Reading a Nanobody's Grip on a PqqD-Family Chaperone

How does a binder hold a shallow, greasy patch that offers few polar handles? Here a strand and a neighboring helix expose phenylalanines, a leucine and small alanines, with one acidic residue at the edge. A binder must cover the carbon-rich surface, yet also satisfy the strand's exposed backbone.

The target is an HPr-rel-A system PqqD family peptide chaperone from Bacteroidota. The binder is a nanobody, numbered sequentially along the chain shown. Nothing here is measured in a lab: structures and outcomes alike are computed, each effect being called from a structure prediction model's own rating of the interface.

Target sequence: MKLKPNIATSEAGFVFNPATGDSFAASPLAAEILALLRAGEPAAGIVAQLLARYDVSESQLRRDLDDFLAQLHSFQLLESAA
Starting binder sequence: DVQLVESGGGLVQAGGSLRVSCAASGRTDSIFLVGWFRQAPGKEREFVAAILWREGTTYYADSVKGRFTISRDSAKNTVYLQMNSLKPEDTAVYYCAARVRPSLIIRLPPGSFDYWGQGTQVTVSS

Backbone model:
């Protein structure tokens, strides 16, 4: 899973998809995750980094990340096989 | 429920400044994000700026970045849009909108917002 290469992102979390014309506001946590996805970090690596920084259970974090990735997919922001 | 009332619109010359306000009332503790949108005649309503209600993180469309500043006065439950270096293309009805549903990422078409003000006209003359 990784972001489409043409997706524009900003430091504050503004996201733009030039292919669809859609704009998004990403929370500070979401902006962190987006930067890791752009750097090519696999989901397991993202989970590991977030567990080290936040006091959450691994199972809850995996569910939240999966839900977030599903949102990114529905917004056509991810490069993914069907 | 949340009620939003815009004020401060008017006529201003190009290069001038104007501040519009959005006063929130009702269940204001439920607000997650407040945004400003604008609609010029014959065009779709477009995103201008937004602010996370509690955290204060701000977001700007590229067309206004560096010229407009969104801020919040938590004591008054009011969000401001300070518009500097105004251009004729900024002429539009400006709408305040609020989203009460939290999300990590929010698609910024108007449908992502739950409550809307009636709008305030901003006209920039050349």
């Amino acid at each position: 899973m990784k972001l489409k290469p043409n997706i524009a992102t900003s430091e504050a979390g503004f996201v733009f998809n030039p292919a669809t014309g859609d704009s998004f506001a990403a929370s500070p946590l979401a902006a962190e995750i987006l930067a890791l996805l752009r750097a090519g970090e696999p989901a397991a690596g993202i989970v590991a980094q977030l567990l080290a920084r936040y006091d959450v259970s691994e199972s809850q974090l995996r569910r939240d990340l999966d839900d977030f990735l599903a949102q990114l997919h529905s917004f056509q922001l991810l490069e993914s096989a069907a | 429920d949340v009620q939003l009332v815009e004020s401060g619109g008017g006529l201003v010359q190009a290069g001038g400044s104007l501040r519009v306000s959005c006063a929130a009332s009702g269940r204001t503790d439920s607000i997650f994000l407040v945004g400003w949108f604008r609609q010029a005649p014959g065009k779709e309503r477009e995103f201008v700026a937004a602010i996370l209600w509690r955290e204060g993180t701000t977001y700007y469309a590229d067309s206004v970045k560096g010229r407009f500043t969104i801020s919040r006065d938590s004591a008054k439950n009011t969000v401001y849009l300070q518009m500097n270096s105004l251009k004729p293309e900024d002429t539009a009805v400006y709408y305040c909108a609020a989203r009460v549903r939290p999300s990590l990422i929010i698609r910024l078409p108007p449908g992502s917002f739950d409550y809307w003000g009636q709008g305030t006209q901003v006209t920039v003359s050349s």

In the starting model, the binder's CDR3 lies along target strand residues Asp22 to Ala26 and reaches helix residues Phe68 to Phe75. Its CDR2 covers the small residues Ala12 and Gly13. This is the first baseline.

1. Problem: Binder Tyr59, in CDR2, lies against target Ala12, Gly13, Ala25 and Ala26, and its side chain hydrogen-bonds to the backbone of Ala26. Is the Y59H mutant predicted to bind better or worse than the baseline?
Solution: Worse, by prediction, so the baseline stands. His59 has no reliably modelled placement. Histidine is smaller and more polar than tyrosine, so it probably covers this patch less well.

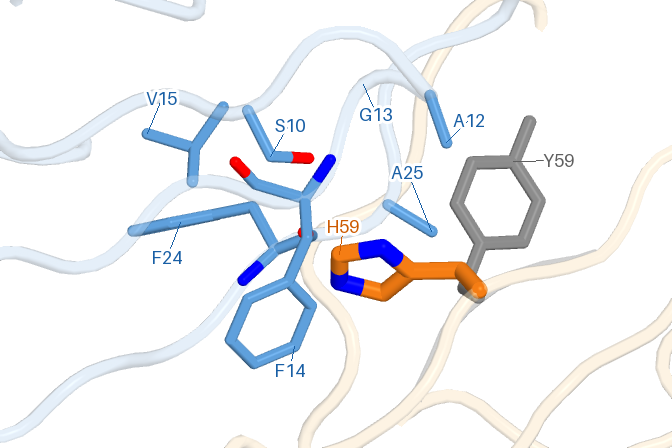
Y59H laid onto the baseline pose, old side chain gray and new one orange, with target Ala12, Gly13 and Ala25 in blue. Here and below, any dashes link polar atoms that lie close in one sampled model; the text counts only contacts that most of the models share.

2. Problem: Binder Ile105, in CDR3, nestles among target Phe24, Ala26, Phe68, Gln71, Leu72 and Phe75. Does I105S leave the target bound more firmly, as far as the model can tell?
Solution: No, far less firmly, by prediction; the edit is dropped. Ser105 cannot be placed with confidence. A small polar side chain likely gives up much of the greasy contact.

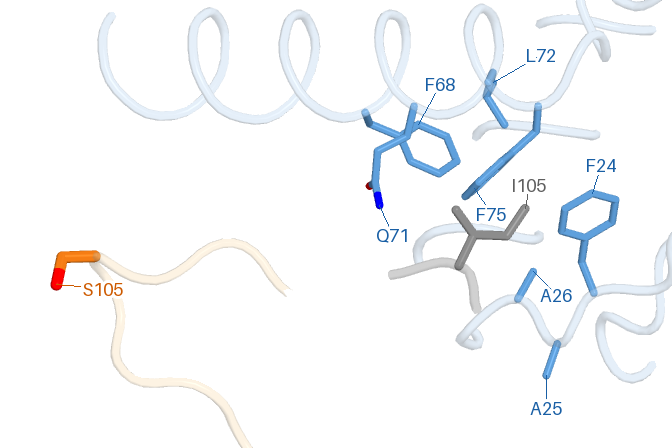
I105S laid onto the baseline pose, near target Phe24, Phe68, Leu72 and Phe75.

3. Problem: Two CDR3 edits arrive together, I106T and R107K. Binder Ile106 pairs backbone to backbone with target Ala25; binder Arg107 lies against Asp22, Phe24 and Phe75 and forms a salt bridge with Asp22. Estimate whether the pair improves, impairs or maintains binding.
Solution: It likely improves binding, and the double mutant becomes the baseline. Thr106 and Lys107 keep every contact listed for their predecessors, so the contacts do not explain the gain, nor which edit brings it.

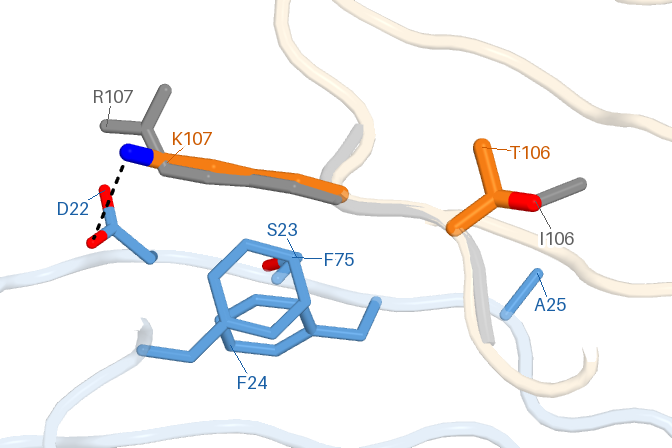
I106T and R107K beside target Asp22, Phe24, Ala25 and Phe75.

4. Problem: Binder Glu55, in CDR2, rests against target Pro28 at the rim. If the binder carried E55L, would its predicted binding get stronger?
Solution: No, it is expected to stay about the same, and the baseline is unchanged. Leu55 meets the same proline. Greasier contact with one rim residue may simply count for little.

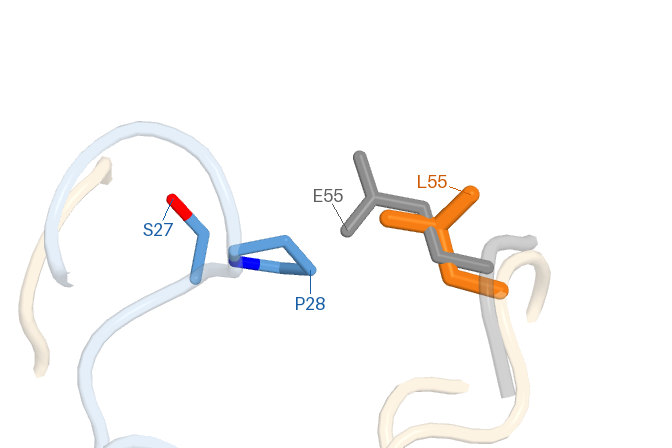
E55L beside target Ser27 and Pro28.

5. Problem: Lys107 of the baseline touches target Asp22, Phe24 and Phe75 and holds the salt bridge to Asp22. Is the K107R mutant, which restores arginine while keeping Thr106, a predicted gain or a loss?
Solution: Seemingly a gain, by prediction, and Arg107 is carried forward. The listed contacts are the same. Both side chains are positive, but arginine's broader charged group may suit a site with an acid beside aromatic rings.

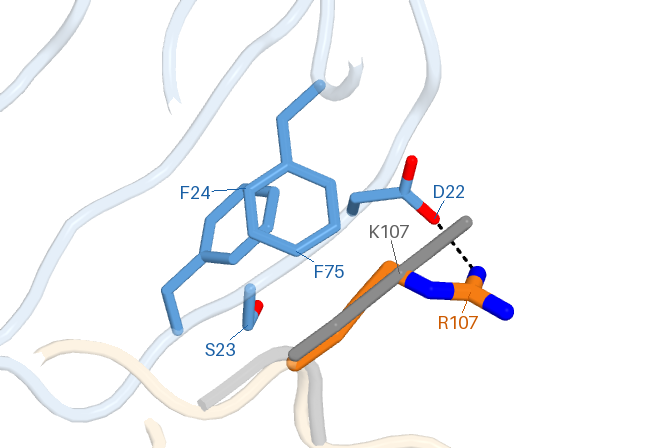
K107R beside target Asp22, Phe24 and Phe75.

6. Problem: Binder Gly111 sits late in CDR3 and has no steady contact with the target. Would G111S strengthen the predicted grip?
Solution: Yes, the model expects a stronger grip, and Ser111 joins the baseline. It makes no steady target contact either, so the interface does not explain the gain. Serine is less flexible than glycine, which might help the loop hold its shape.

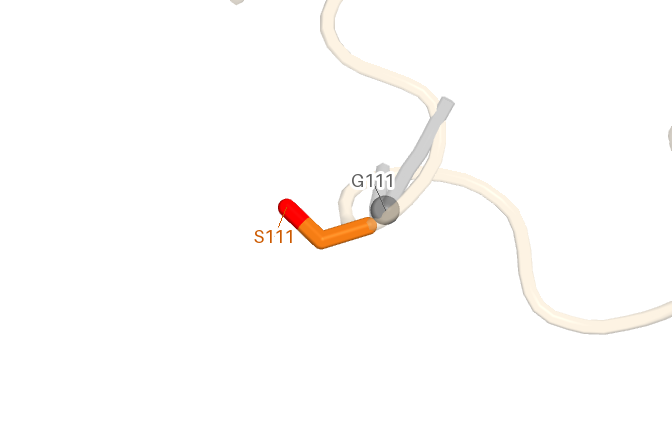
G111S, with no target residue close enough to be drawn.

7. Problem: Thr106 of the baseline pairs its backbone with that of target Ala25. Would the T106I mutant, returning isoleucine to this spot, be predicted to bind better or worse?
Solution: Far worse, by prediction, so Thr106 stays. Ile106 loses its confident placement. The listed contact belongs to the backbone, so it cannot say why the side chain matters; isoleucine does lack threonine's polar hydroxyl.

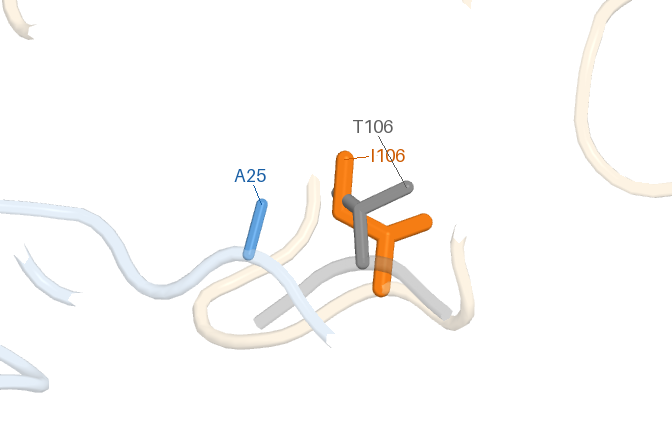
T106I beside target Ala25.

8. Problem: Binder Ile105 now touches target Phe24, Ala26, Phe68, Gln71 and Leu72. Does I105V leave the target bound more firmly, in the model's view?
Solution: No, less firmly, by prediction, and the baseline holds. Val105 still meets Phe24, Ala26 and Phe68, and gains Phe75, but loses Gln71 and Leu72. Valine is one carbon shorter, which probably leaves the pocket less well filled.

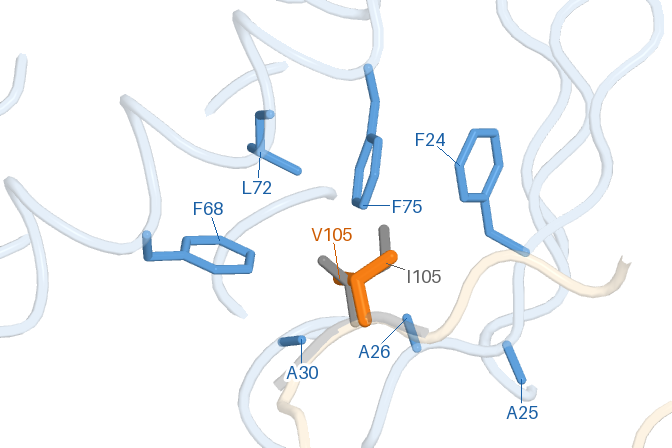
I105V among target Phe24, Ala26, Phe68, Leu72 and Phe75.

9. Problem: E55L returns on the newer baseline, where binder Glu55 has no steady target contact. Does the edit improve, impair or maintain predicted binding?
Solution: It likely maintains it, and the baseline is kept. Leu55 does settle against target Pro28, yet this added contact at the rim seems to bring little.

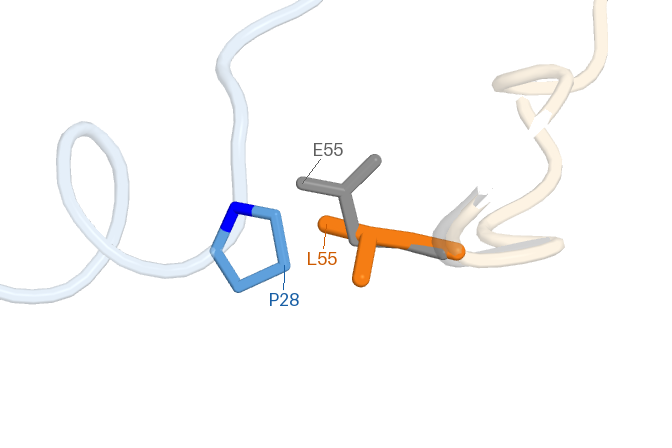
E55L beside target Pro28.

10. Problem: Two CDR3 edits come together, S103G and I105L. Binder Ser103 only grazes target Gln71, while Ile105 sits against Phe24, Ala26, Phe68, Gln71 and Leu72. If the binder carried both, would its predicted binding get stronger?
Solution: No, it is expected to weaken, and neither edit is kept. Gly103 brushes Ser27. Leu105 keeps Phe24 and Ala26, adds Phe75 and a hydrogen bond from its own backbone to Gln71, but loses Phe68 and Leu72. Leucine's different branching may fit less well, though this pair cannot separate the two effects.

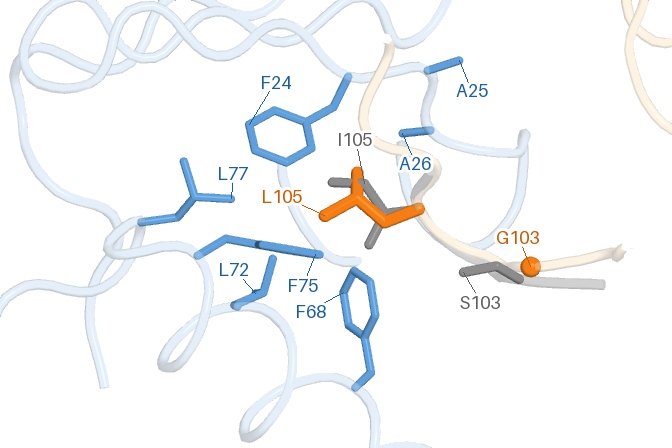
S103G and I105L near target Phe24, Ala26, Phe68, Leu72 and Phe75.

11. Problem: Binder Tyr59 now covers target Gly13, Phe14, Ala25 and Ala26, still with its side-chain hydrogen bond to the backbone of Ala26. Is Y59G a predicted gain or a loss?
Solution: Seemingly a loss, and a large one, by prediction; Tyr59 stays. Gly59 has no dependable placement. Glycine has no side chain, so it can supply neither the ring nor that hydrogen bond.

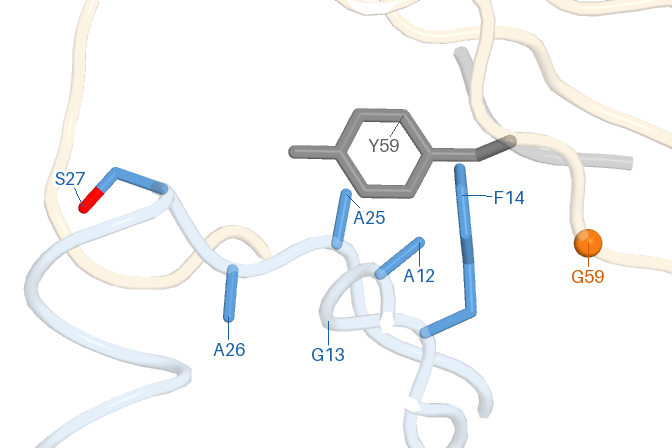
Y59G near target Gly13, Phe14, Ala25 and Ala26.

12. Problem: Binder Thr57, in CDR2, makes slight contact with target Ala12 and Pro28. Would T57N strengthen the predicted grip?
Solution: No, the grip is expected to stay roughly where it was, and the baseline stands. Asn57 sits more fully against Pro28 but no longer reaches Ala12. One small polar residue replaces another, so little may change.

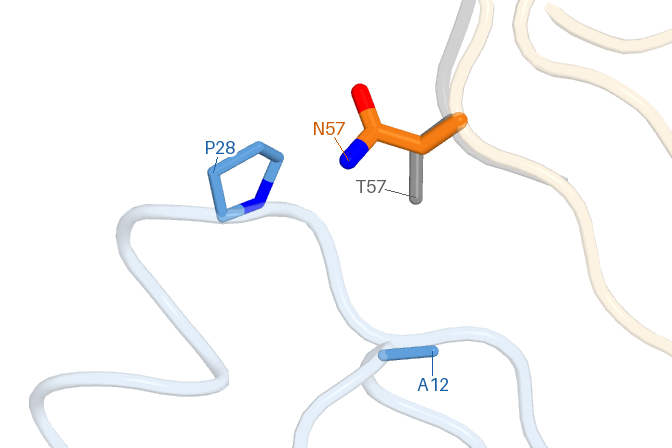
T57N beside target Ala12 and Pro28.

13. Problem: Binder Thr58, also in CDR2, has only a light touch on target Ala12. Would the T58W mutant be predicted to bind better or worse than the baseline?
Solution: Worse, by prediction, and the edit is dropped. Trp58 still does no more than graze Ala12. The large ring gains no new contact, but the contacts do not show why it should hurt.

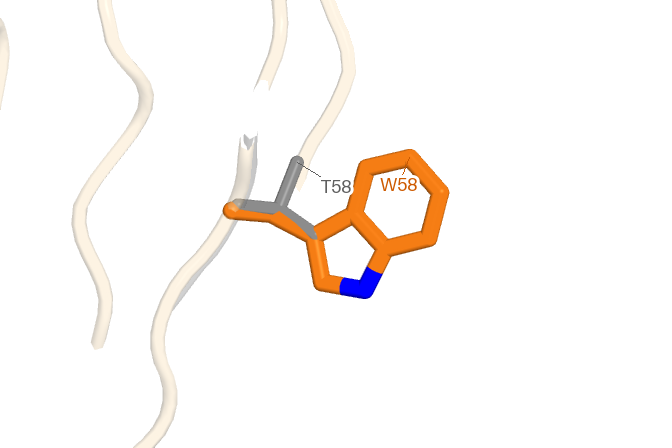
T58W, with no target residue close enough to be drawn.

14. Problem: Binder Thr106 keeps its backbone pairing with target Ala25. Does T106E leave the target bound more firmly, by the model's reckoning?
Solution: No, far less firmly, by prediction; Thr106 remains. Glu106 cannot be placed confidently. A larger, negatively charged side chain is probably unwelcome beside so much greasy surface.

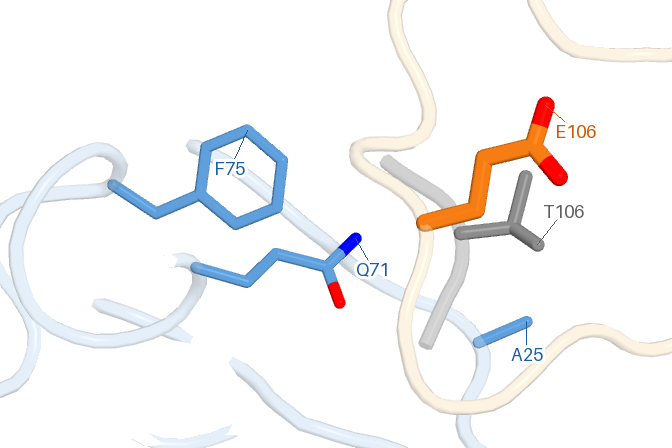
T106E near target Ala25, Gln71 and Phe75.

15. Problem: S103G now stands alone. Binder Ser103 makes a marginal contact with target Gln71. Does the edit improve, impair or maintain predicted binding?
Solution: It likely maintains it, and the baseline is unchanged. Gly103 has no steady target contact, so little was there to lose. By inference, I105L carried most of the earlier pair's predicted loss.

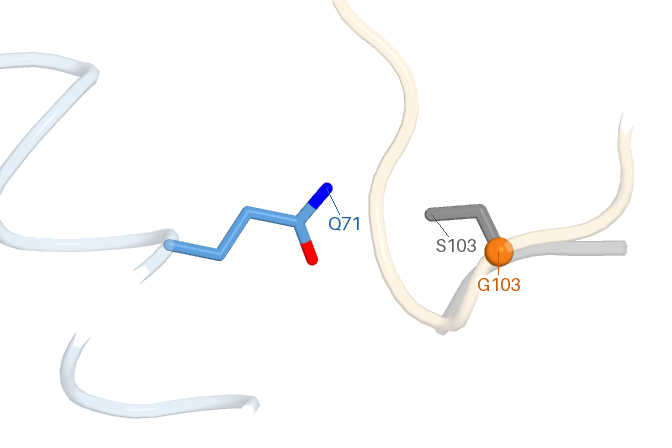
S103G beside target Gln71.

16. Problem: L104D and I105T come together in CDR3. Binder Leu104 lies on target Leu29 and Phe68 and bonds through its backbone to Ser27; Ile105 touches Phe24, Ala26, Phe68, Gln71 and Leu72. Would the double mutant's predicted binding get stronger?
Solution: No, it is expected to weaken greatly, and both edits are dropped. Neither new residue has a trustworthy placement. A charge and a more polar side chain replace two greasy ones, a likely poor match, but their shares cannot be split.

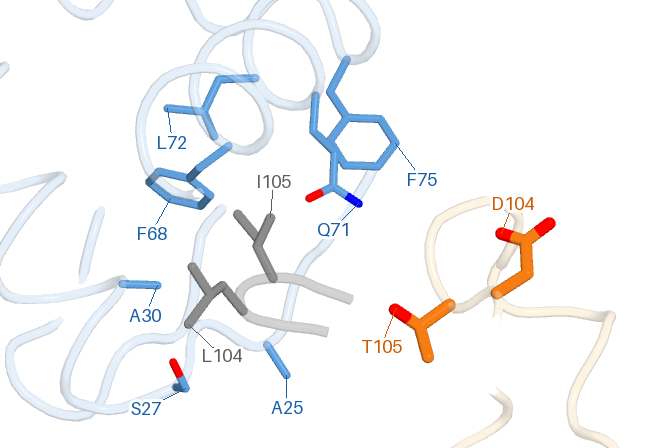
L104D and I105T laid onto the baseline pose, near target Ser27, Phe68, Gln71 and Leu72.

17. Problem: I105F and R107L are made together. Binder Ile105 holds its greasy contacts with the target's strand and helix, and Arg107 its salt bridge to target Asp22, beside Phe24 and Phe75. Is this mutant a predicted gain or a loss?
Solution: Seemingly a heavy loss, by prediction, so the baseline stands. Neither residue is placed with confidence. Leucine cannot form the salt bridge and phenylalanine is bulkier than isoleucine; either could contribute.

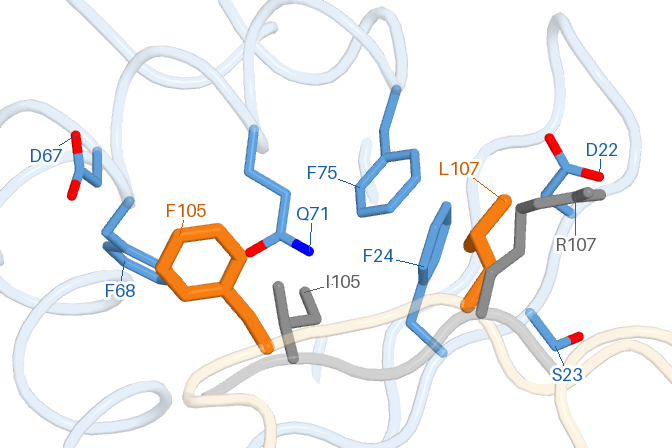
I105F and R107L laid onto the baseline pose, near target Asp22, Phe24, Phe68 and Phe75.

18. Problem: Y59Q and R107K are paired. Binder Tyr59 covers target Gly13, Phe14, Ala25 and Ala26 and bonds to the Ala26 backbone; Arg107 bridges to Asp22. Would the two edits strengthen the predicted grip?
Solution: No, the model expects a far weaker grip, and neither is kept. Both new residues lack a confident placement. Glutamine has no aromatic ring to cover the patch, a plausible cause, though the lysine may add to the loss.

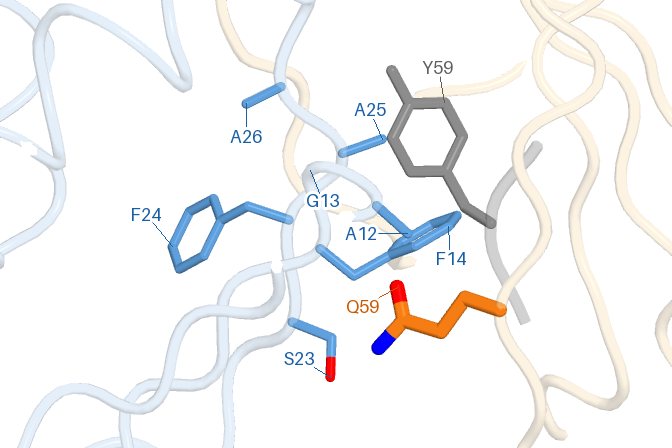
Y59Q near target Gly13, Phe14, Ala25 and Ala26.

The best design is therefore the baseline set by G111S. It differs from the start by I106T and G111S, with Arg107 back in place, and is predicted to bind far better than the start.

Final binder sequence: DVQLVESGGGLVQAGGSLRVSCAASGRTDSIFLVGWFRQAPGKEREFVAAILWREGTTYYADSVKGRFTISRDSAKNTVYLQMNSLKPEDTAVYYCAARVRPSLITRLPPSSFDYWGQGTQVTVSS

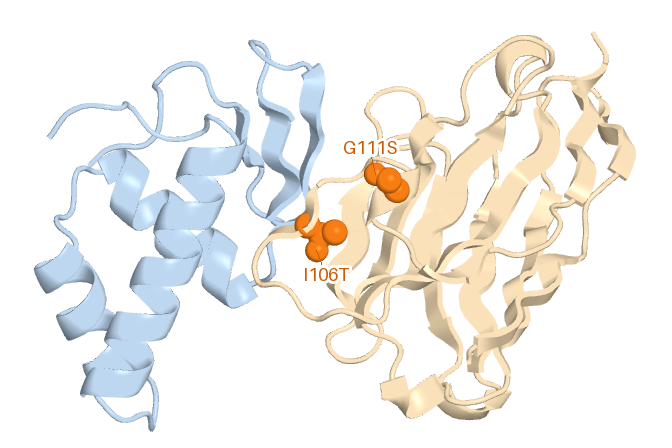
The whole final complex, target pale blue and binder pale orange, with side chains that differ from the start as orange spheres.

What does this target want from a binder? The predictions favor an aromatic tyrosine at 59, over the small alanines and glycine: histidine and glycine each fail there alone, and glutamine fails alongside a second edit. At 105 they favor isoleucine. Serine and valine lose on their own, while leucine, threonine and phenylalanine lose in pairs, so those verdicts are less certain. At 107 a positive charge suits target Asp22, with arginine preferred to lysine; leucine was tried only in company. At 106 threonine is favored over isoleucine and glutamate, for reasons the contacts leave open.

Leu104 appears to want to stay greasy, though its one edit came with another. Phe47 and Leu108 also touch the target, on Phe14 and the strand, but were never varied. Positions 55, 57 and 103 seem tolerant of the edits tried, so they offer little leverage. Tryptophan at 58 is best avoided, and serine at 111 is favored without touching the target at all. Above all, the predictions advise against putting polar or charged side chains where the binder meets the greasy center.